Q: What is the target, and where does the binder sit on it?

A: It is YbaB, a nucleoid-associated protein from Mycobacteriaceae. The binder, a nanobody, is modelled against a site made of β-strands and neighbouring helices.

Q: Here is the target sequence: MSEASQTEDAATVFASLDDHGKRAFCEQELDDIYDGLDKLIQAISGIKVLAEDPDGVIQLTVGCDGRLIKLWIDPGATNRFTHLVLEQKFNQTMRDALDEVARARSEMNASAVNYLPPN

And here is the starting nanobody: EVQLVESGGGLVQPGGSLRLSCAASGFTLGGLWIIGWVRRAPGKGEELVAYIELGDGSTWYADSVKGRFTISADISKNTAYLQMNSLRVEDTAVYYCARVEFFYGDLPEFKYWGQGTLVTVSS

Backbone model:
Amino acid sequence: MSEASQTEDAATVFASLDDHGKRAFCEQELDDIYDGLDKLIQAISGIKVLAEDPDGVIQLTVGCDGRLIKLWIDPGATNRFTHLVLEQKFNQTMRDALDEVARARSEMNASAVNYLPPN
Amino acid sequence: EVQLVESGGGLVQPGGSLRLSCAASGFTLGGLWIIGWVRRAPGKGEELVAYIELGDGSTWYADSVKGRFTISADISKNTAYLQMNSLRVEDTAVYYCARVEFFYGDLPEFKYWGQGTLVTVSS
Repeated sequence: MSEASQTEDAATVFASLDDHGKRAFCEQELDDIYDGLDKLIQAISGIKVLAEDPDGVIQLTVGCDGRLIKLWIDPGATNRFTHLVLEQKFNQTMRDALDEVARARSEMNASAVNYLPPN
Repeated sequence: EVQLVESGGGLVQPGGSLRLSCAASGFTLGGLWIIGWVRRAPGKGEELVAYIELGDGSTWYADSVKGRFTISADISKNTAYLQMNSLRVEDTAVYYCARVEFFYGDLPEFKYWGQGTLVTVSS
């Protein structure tokens, strides 16, 4: 008879333990929870989104808190567009990046998701 | 419309070399973009092979390919490359070029993918 073939759920295992075993079981469960929360916090804190405008002249990176981390502007952009148009492109690109950050945070909270394309 | 098109795959003997190409259209390779290579071997999941951060040229390689593979880009041709040397049978896979959309910590996440190019390493 294999012990693996008769594996019980956590509640059943816990009920079969003496007082010392019950305390050790709870301590391990808490450690597992803290490890999982730490990994989630690290993943959320590391979220970075790269975005660009449709003409490819403004690129930016936004972090998990919505702060601008990096900004790149095509060196020739001021020859192609007025500062007003560039400002509009920046603002829209920033809004798009913030929407993507919000989506990434939501997906992390909901469940683990494989973001690599399906086969 | 962002497109990435891989080429350069084929049949090669162990110890041989291949250079994969990734032609980009719909965006310019440069600025802050990060381009990576992912491979999918038969019966296996996906493995991130390498990526290059185009802004400063920083590279990363998986331990399984470090020292054998080199990622690079030629911005004037809007093309990224993966030079694969000292190929082994376990390198057999479909190789995909992809653009990083965001990171979870140190792990890049990709949105735009090519169709893949098959690399077969066998005697």

How are its variants judged?

A: Every effect comes from comparing predicted interfaces, so structures and outcomes alike are computed, not measured. Each variant is built on the incumbent, the best design so far, and compared with it. Numbering is sequential along each chain, with no antibody scheme.

Q: What does G26M in CDR1 do?

A: Computed binding stays about level. Neither glycine nor methionine makes lasting contact with the target here, so the added side chain seems to have nothing to engage. The starting design remains the incumbent.

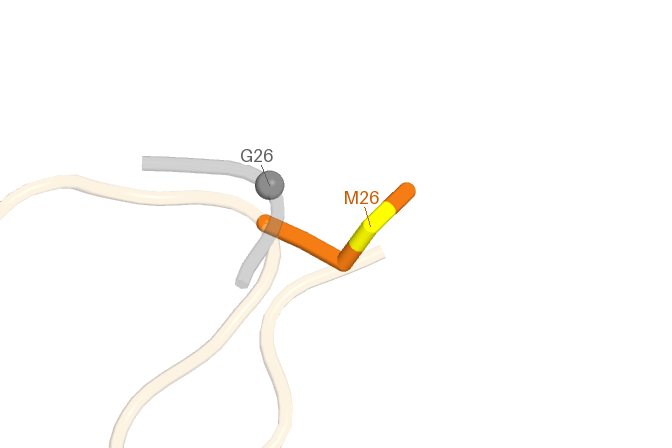
G26M, with the old residue gray and the new one orange; target residues, blue in close-ups, are too distant to appear here. These views use one predicted model apiece and draw its polar contacts as dashes; the text goes by what most predictions agree on, which may be fewer bonds.

Q: And Y104M, in CDR3?

A: It is predicted to be tolerated, without a gain, and is not kept. The binder's Tyr104 lies against the target's Ile47, Met108 and Tyr115, whereas methionine rests on the target's Ala104 and Met108. One hydrophobic arrangement apparently substitutes for another.

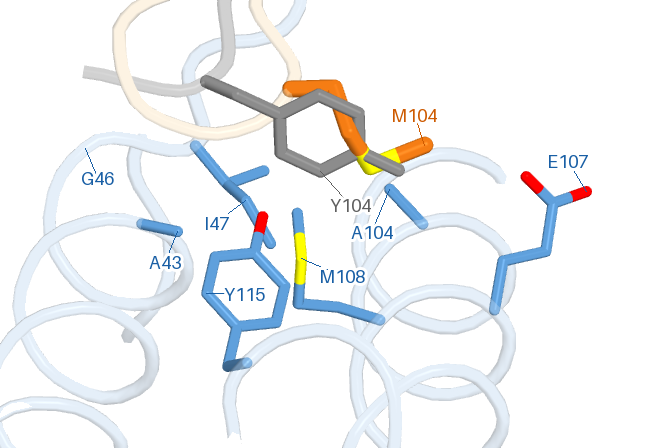
Y104M among target residues including Ile47, Ala104, Met108 and Tyr115.

Q: What about a charge there, with Y104D?

A: This variant scores about the same as the incumbent, so tyrosine stays. Aspartate only grazes the target's Gly46 and Met108, and the binder's Gly105 loses its backbone hydrogen bond to Gly46. The contacts do not explain why these losses cost so little.

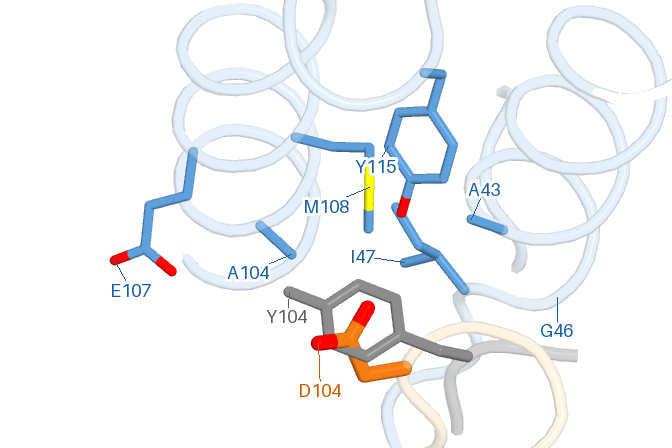
Y104D with the target's Gly46, Ile47, Met108 and Tyr115.

Q: How does G30F in CDR1 fare?

A: Predicted affinity is essentially unchanged. The binder's Gly30 just brushes the target's Gln59, while Phe30 makes a backbone hydrogen bond to it and leans on the target's Trp72. Extra contact does not always improve a prediction, and glycine is retained.

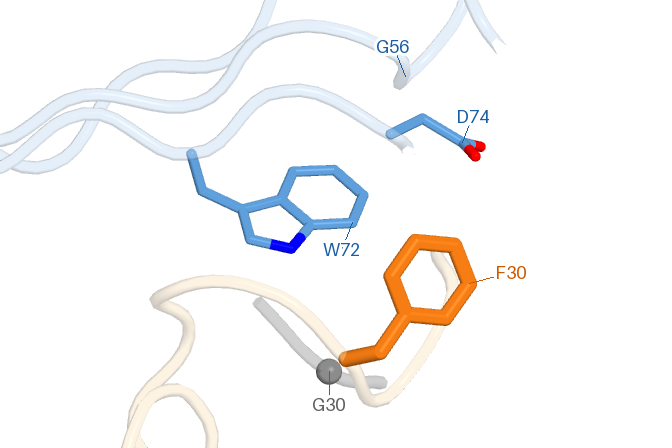
G30F near the target's Gly56, Trp72 and Asp74.

Q: What happens when G30H and L32S in CDR1 are combined with F103D in CDR3?

A: The combination is expected to reduce affinity and is dropped. In the incumbent, Leu32 nestles against the target's Gln59, Leu60, Lys70 and Trp72, and Phe103 pairs its backbone with the target's Lys48. The variant cannot be placed reliably, so its contacts are unknown. Trading hydrophobic side chains for small polar ones is a plausible cause, but no single edit can be blamed.

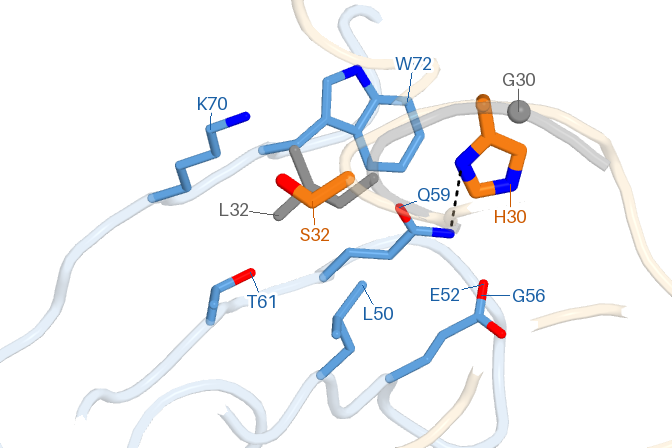
L32S and G30H, with target residues including Gln59, Lys70 and Trp72.

Q: Does Y104N change anything?

A: The modelled interaction is about as strong as before. Asparagine gives up the tyrosine's packing and merely skims the target's Ala43, Gly46 and Met108, which suggests that this design depends little on a ring here. The incumbent stands.

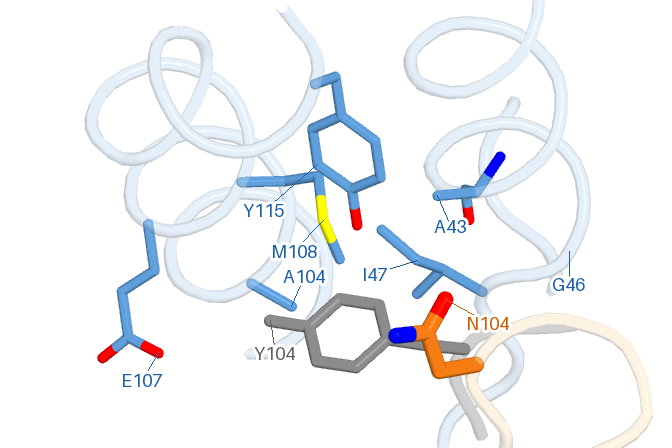
Y104N alongside the target's Ala43, Gly46, Ile47 and Met108.

Q: What about R99K in CDR3?

A: It is predicted to be neutral. The binder's Arg99 hardly reaches the target's Glu52, whereas lysine forms a salt bridge with it. Both offer a positive charge near that carboxylate, which may be why they rank alike. Arginine stays.

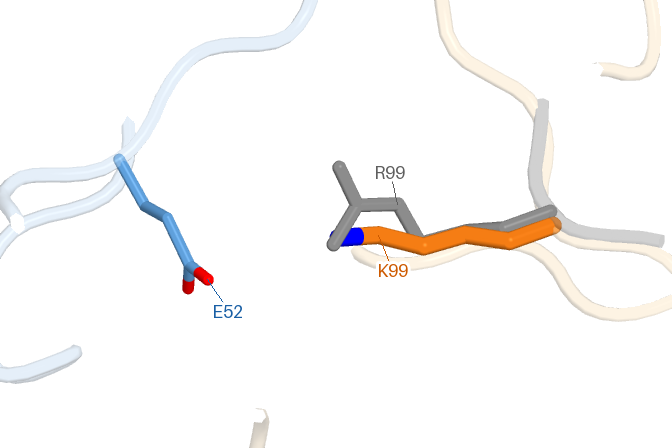
R99K and the target's Glu52.

Q: And W33H in CDR1?

A: This edit is expected to enhance affinity, and the variant becomes the incumbent. The binder's Trp33 touches the target's Leu50, Glu52 and Gln59 and hydrogen-bonds to Glu52. Histidine lets go of Leu50 but keeps the rest, and the binder's Arg99 now forms a salt bridge with Glu52. The smaller ring may leave room for arginine to approach while still supplying a hydrogen bond of its own.

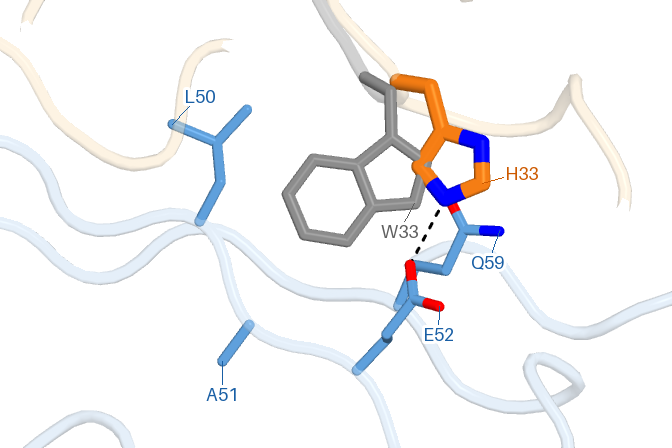
W33H beside the target's Leu50, Glu52 and Gln59.

Q: What does I34F do next door?

A: Computed binding goes down, so isoleucine is kept. The binder's Ile34 sits against the target's Leu50, but phenylalanine finds no stable partner. The binder's Leu32 picks up contact with Leu50, yet its Phe103 loses packing on that residue and its His33 loses packing on the target's Glu52. The ring is probably too bulky and disturbs its neighbours.

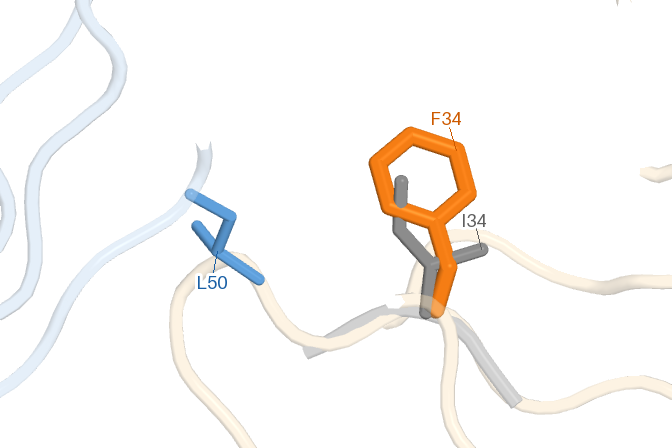
I34F with the target's Leu50.

Q: How about L32I?

A: It scores below the incumbent and is set aside. The binder's Leu32 now contacts the target's Gln59, Leu60, Lys70, Leu71 and Trp72. Isoleucine preserves the backbone hydrogen bond to Gln59 but misses Leu71 and Trp72. The side chains are equal in size, so shape is the likely reason: leucine branches farther from the backbone.

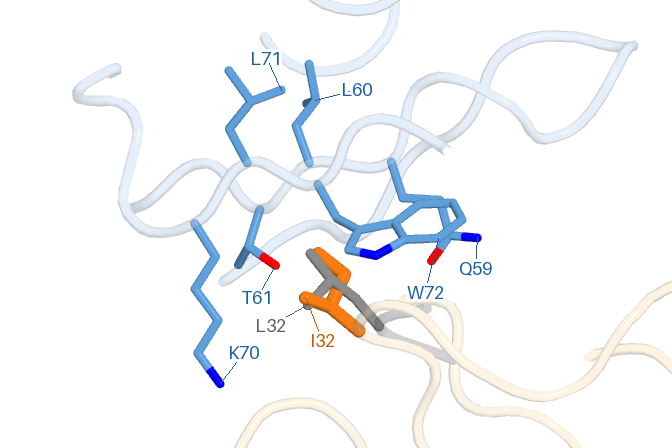
L32I amid the target's Gln59, Leu60, Lys70, Leu71 and Trp72.

Q: Back in CDR3, what does Y104W do?

A: It leaves computed binding roughly where it was, and tyrosine is retained. In the incumbent, Tyr104 lies on the target's Ile47 and Met108 and hydrogen-bonds to Glu107, whereas tryptophan rests on the target's Ala104 and Met108. The binder's Phe102 gains contact with the target's Ile47 and Ala104, while the binder's His33 loses packing on the target's Glu52. These gains and losses may simply offset one another.

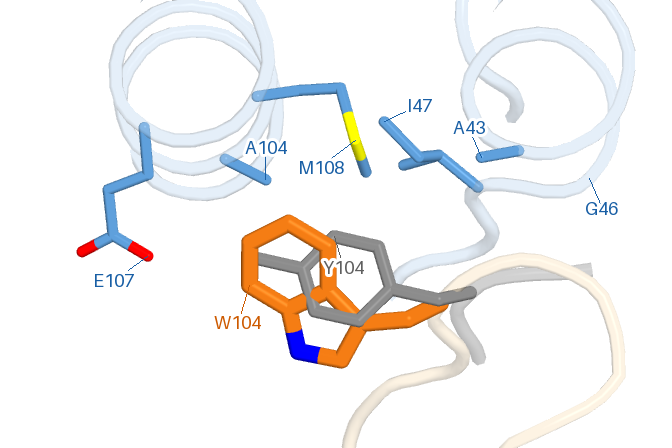
Y104W with target residues including Ile47, Ala104, Glu107 and Met108.

Q: What comes of G55D in CDR2?

A: The modelled interaction gets stronger. The binder's Gly55 has no persistent contact with the target, while aspartate forms a salt bridge with the target's Lys70. A lysine offers both a hydrocarbon stem and a charged tip, so an acid can plausibly complement the packing that the binder's Leu32 already provides. The new incumbent carries W33H and G55D.

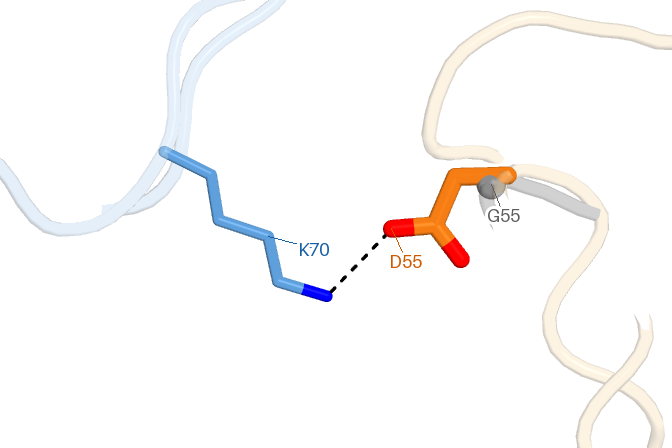
G55D and the target's Lys70.

Q: And I34V?

A: That edit is predicted to be tolerated, though it is not adopted. Valine rests on the target's Leu50 just as isoleucine does. Taken with the phenylalanine variant, this suggests that the position suits a compact, branched aliphatic side chain.

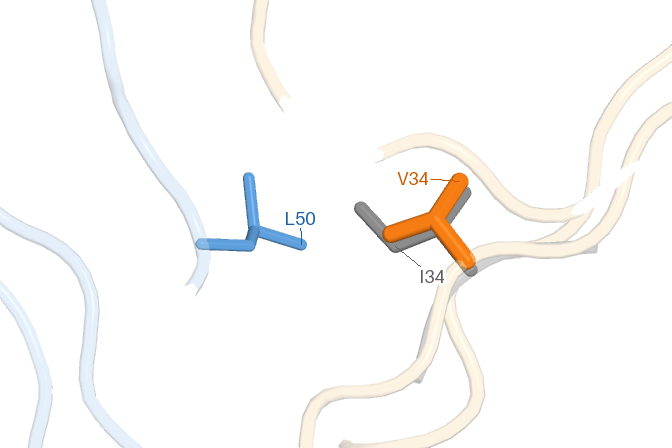
I34V next to the target's Leu50.

Q: What if H33W, I34V and the CDR3 edit F102P come together?

A: Computed binding falls sharply, and the incumbent stays. Tryptophan contacts the target's Leu50 without histidine's hydrogen bond to Glu52, and valine loses its hold on Leu50. Where the binder's Phe102 lay against the target's Val49, proline only grazes Lys48 and Val49. Some new packing appears nearby, but the binder's Arg99 loses its salt bridge, and the backbone hydrogen bonds from its Glu101 and Phe103 to the target's Leu50 and Lys48 disappear.

Proline lacks an amide hydrogen and restricts the backbone, so it may break the strand-like pairing of CDR3 with the target. However, it is not tested alone, and H33W also reverses a favorable edit.

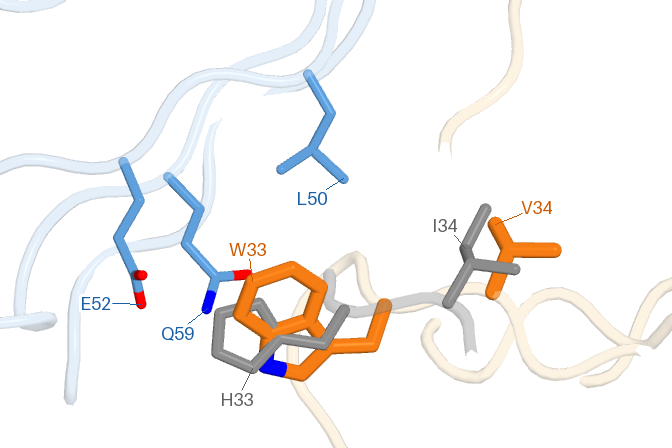
H33W and I34V with the target's Leu50, Glu52 and Gln59.

Q: How does L32V compare?

A: It is predicted to be damaging, and leucine remains. Like isoleucine, valine keeps the backbone hydrogen bond to the target's Gln59 and still touches Gln59, Leu60 and Lys70, but falls short of Leu71 and Trp72. Both β-branched replacements lose the same contacts, supporting the idea that leucine's reach matters.

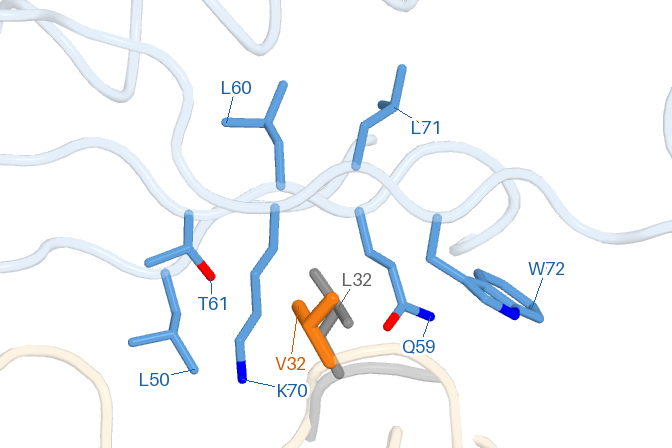
L32V among the target's Gln59, Leu60, Lys70, Leu71 and Trp72.

Q: What about E101A, F102R and Y104F together in CDR3?

A: The set is predicted to be advantageous, and all three edits enter the incumbent. The binder's Ala101 keeps the backbone hydrogen bond that glutamate made with the target's Leu50. Arg102 lies on the target's Val49, as phenylalanine did, and adds packing on Glu100 and salt bridges to Glu100 and Glu107 in the target's helix. Phe104 retains the target's Ala104 and Met108, but gives up tyrosine's contact with Ile47 and its hydrogen bond to Glu107. The binder's His33 also gains a hydrogen bond to the target's Gln59.

Removing an acid and adding a base plausibly suits this acidic helix, although the edits arrive together and none can take the credit alone.

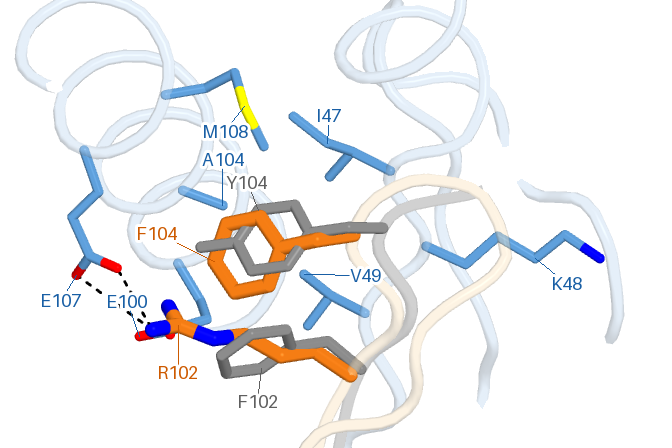
Y104F and F102R with target residues including Val49, Glu100, Ala104, Glu107 and Met108.

Q: Which design is best overall?

A: The one carrying W33H, G55D, E101A, F102R and Y104F. It scores far above the start, and its interface is predicted with confidence. Its sequence is: EVQLVESGGGLVQPGGSLRLSCAASGFTLGGLHIIGWVRRAPGKGEELVAYIELDDGSTWYADSVKGRFTISADISKNTAYLQMNSLRVEDTAVYYCARVARFFGDLPEFKYWGQGTLVTVSS

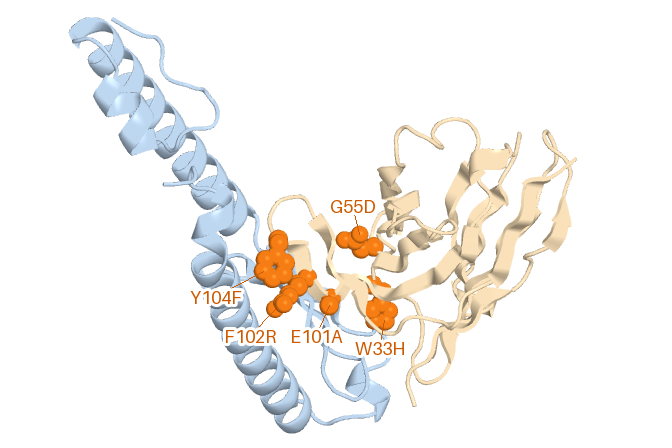
The whole final complex, with the target pale blue, the binder pale orange and side chains that differ from the start as orange spheres.

Q: So what does this target want from a binder?

A: In CDR1, the predictions favor leucine at 32, reaching the target's Leu71 and Trp72; histidine over tryptophan at 33, hydrogen-bonding to the target's Glu52 and Gln59; and isoleucine or valine at 34, against the target's Leu50.

They also favor complementary charges. The binder's Asp55, joined by Glu53 in the final model, meets the target's Lys70, and a basic residue at binder position 99 meets Glu52. The binder's Arg102, at least alongside Ala101 and Phe104, suits the target's Glu100 and Glu107. CDR3 also holds on through its backbone, with positions 101, 103 and 105 bonded to the target's Leu50, Lys48 and Gly46. Binder position 104 accepts varied side chains, and the single edits at 26 and 30 make little computed difference.

The predictions argue against β-branched residues at 32, a bulky ring at 34, polar replacements at 30, 32 and 103 together, and combinations that undo the CDR3 backbone pairing, as the one containing proline at 102 does.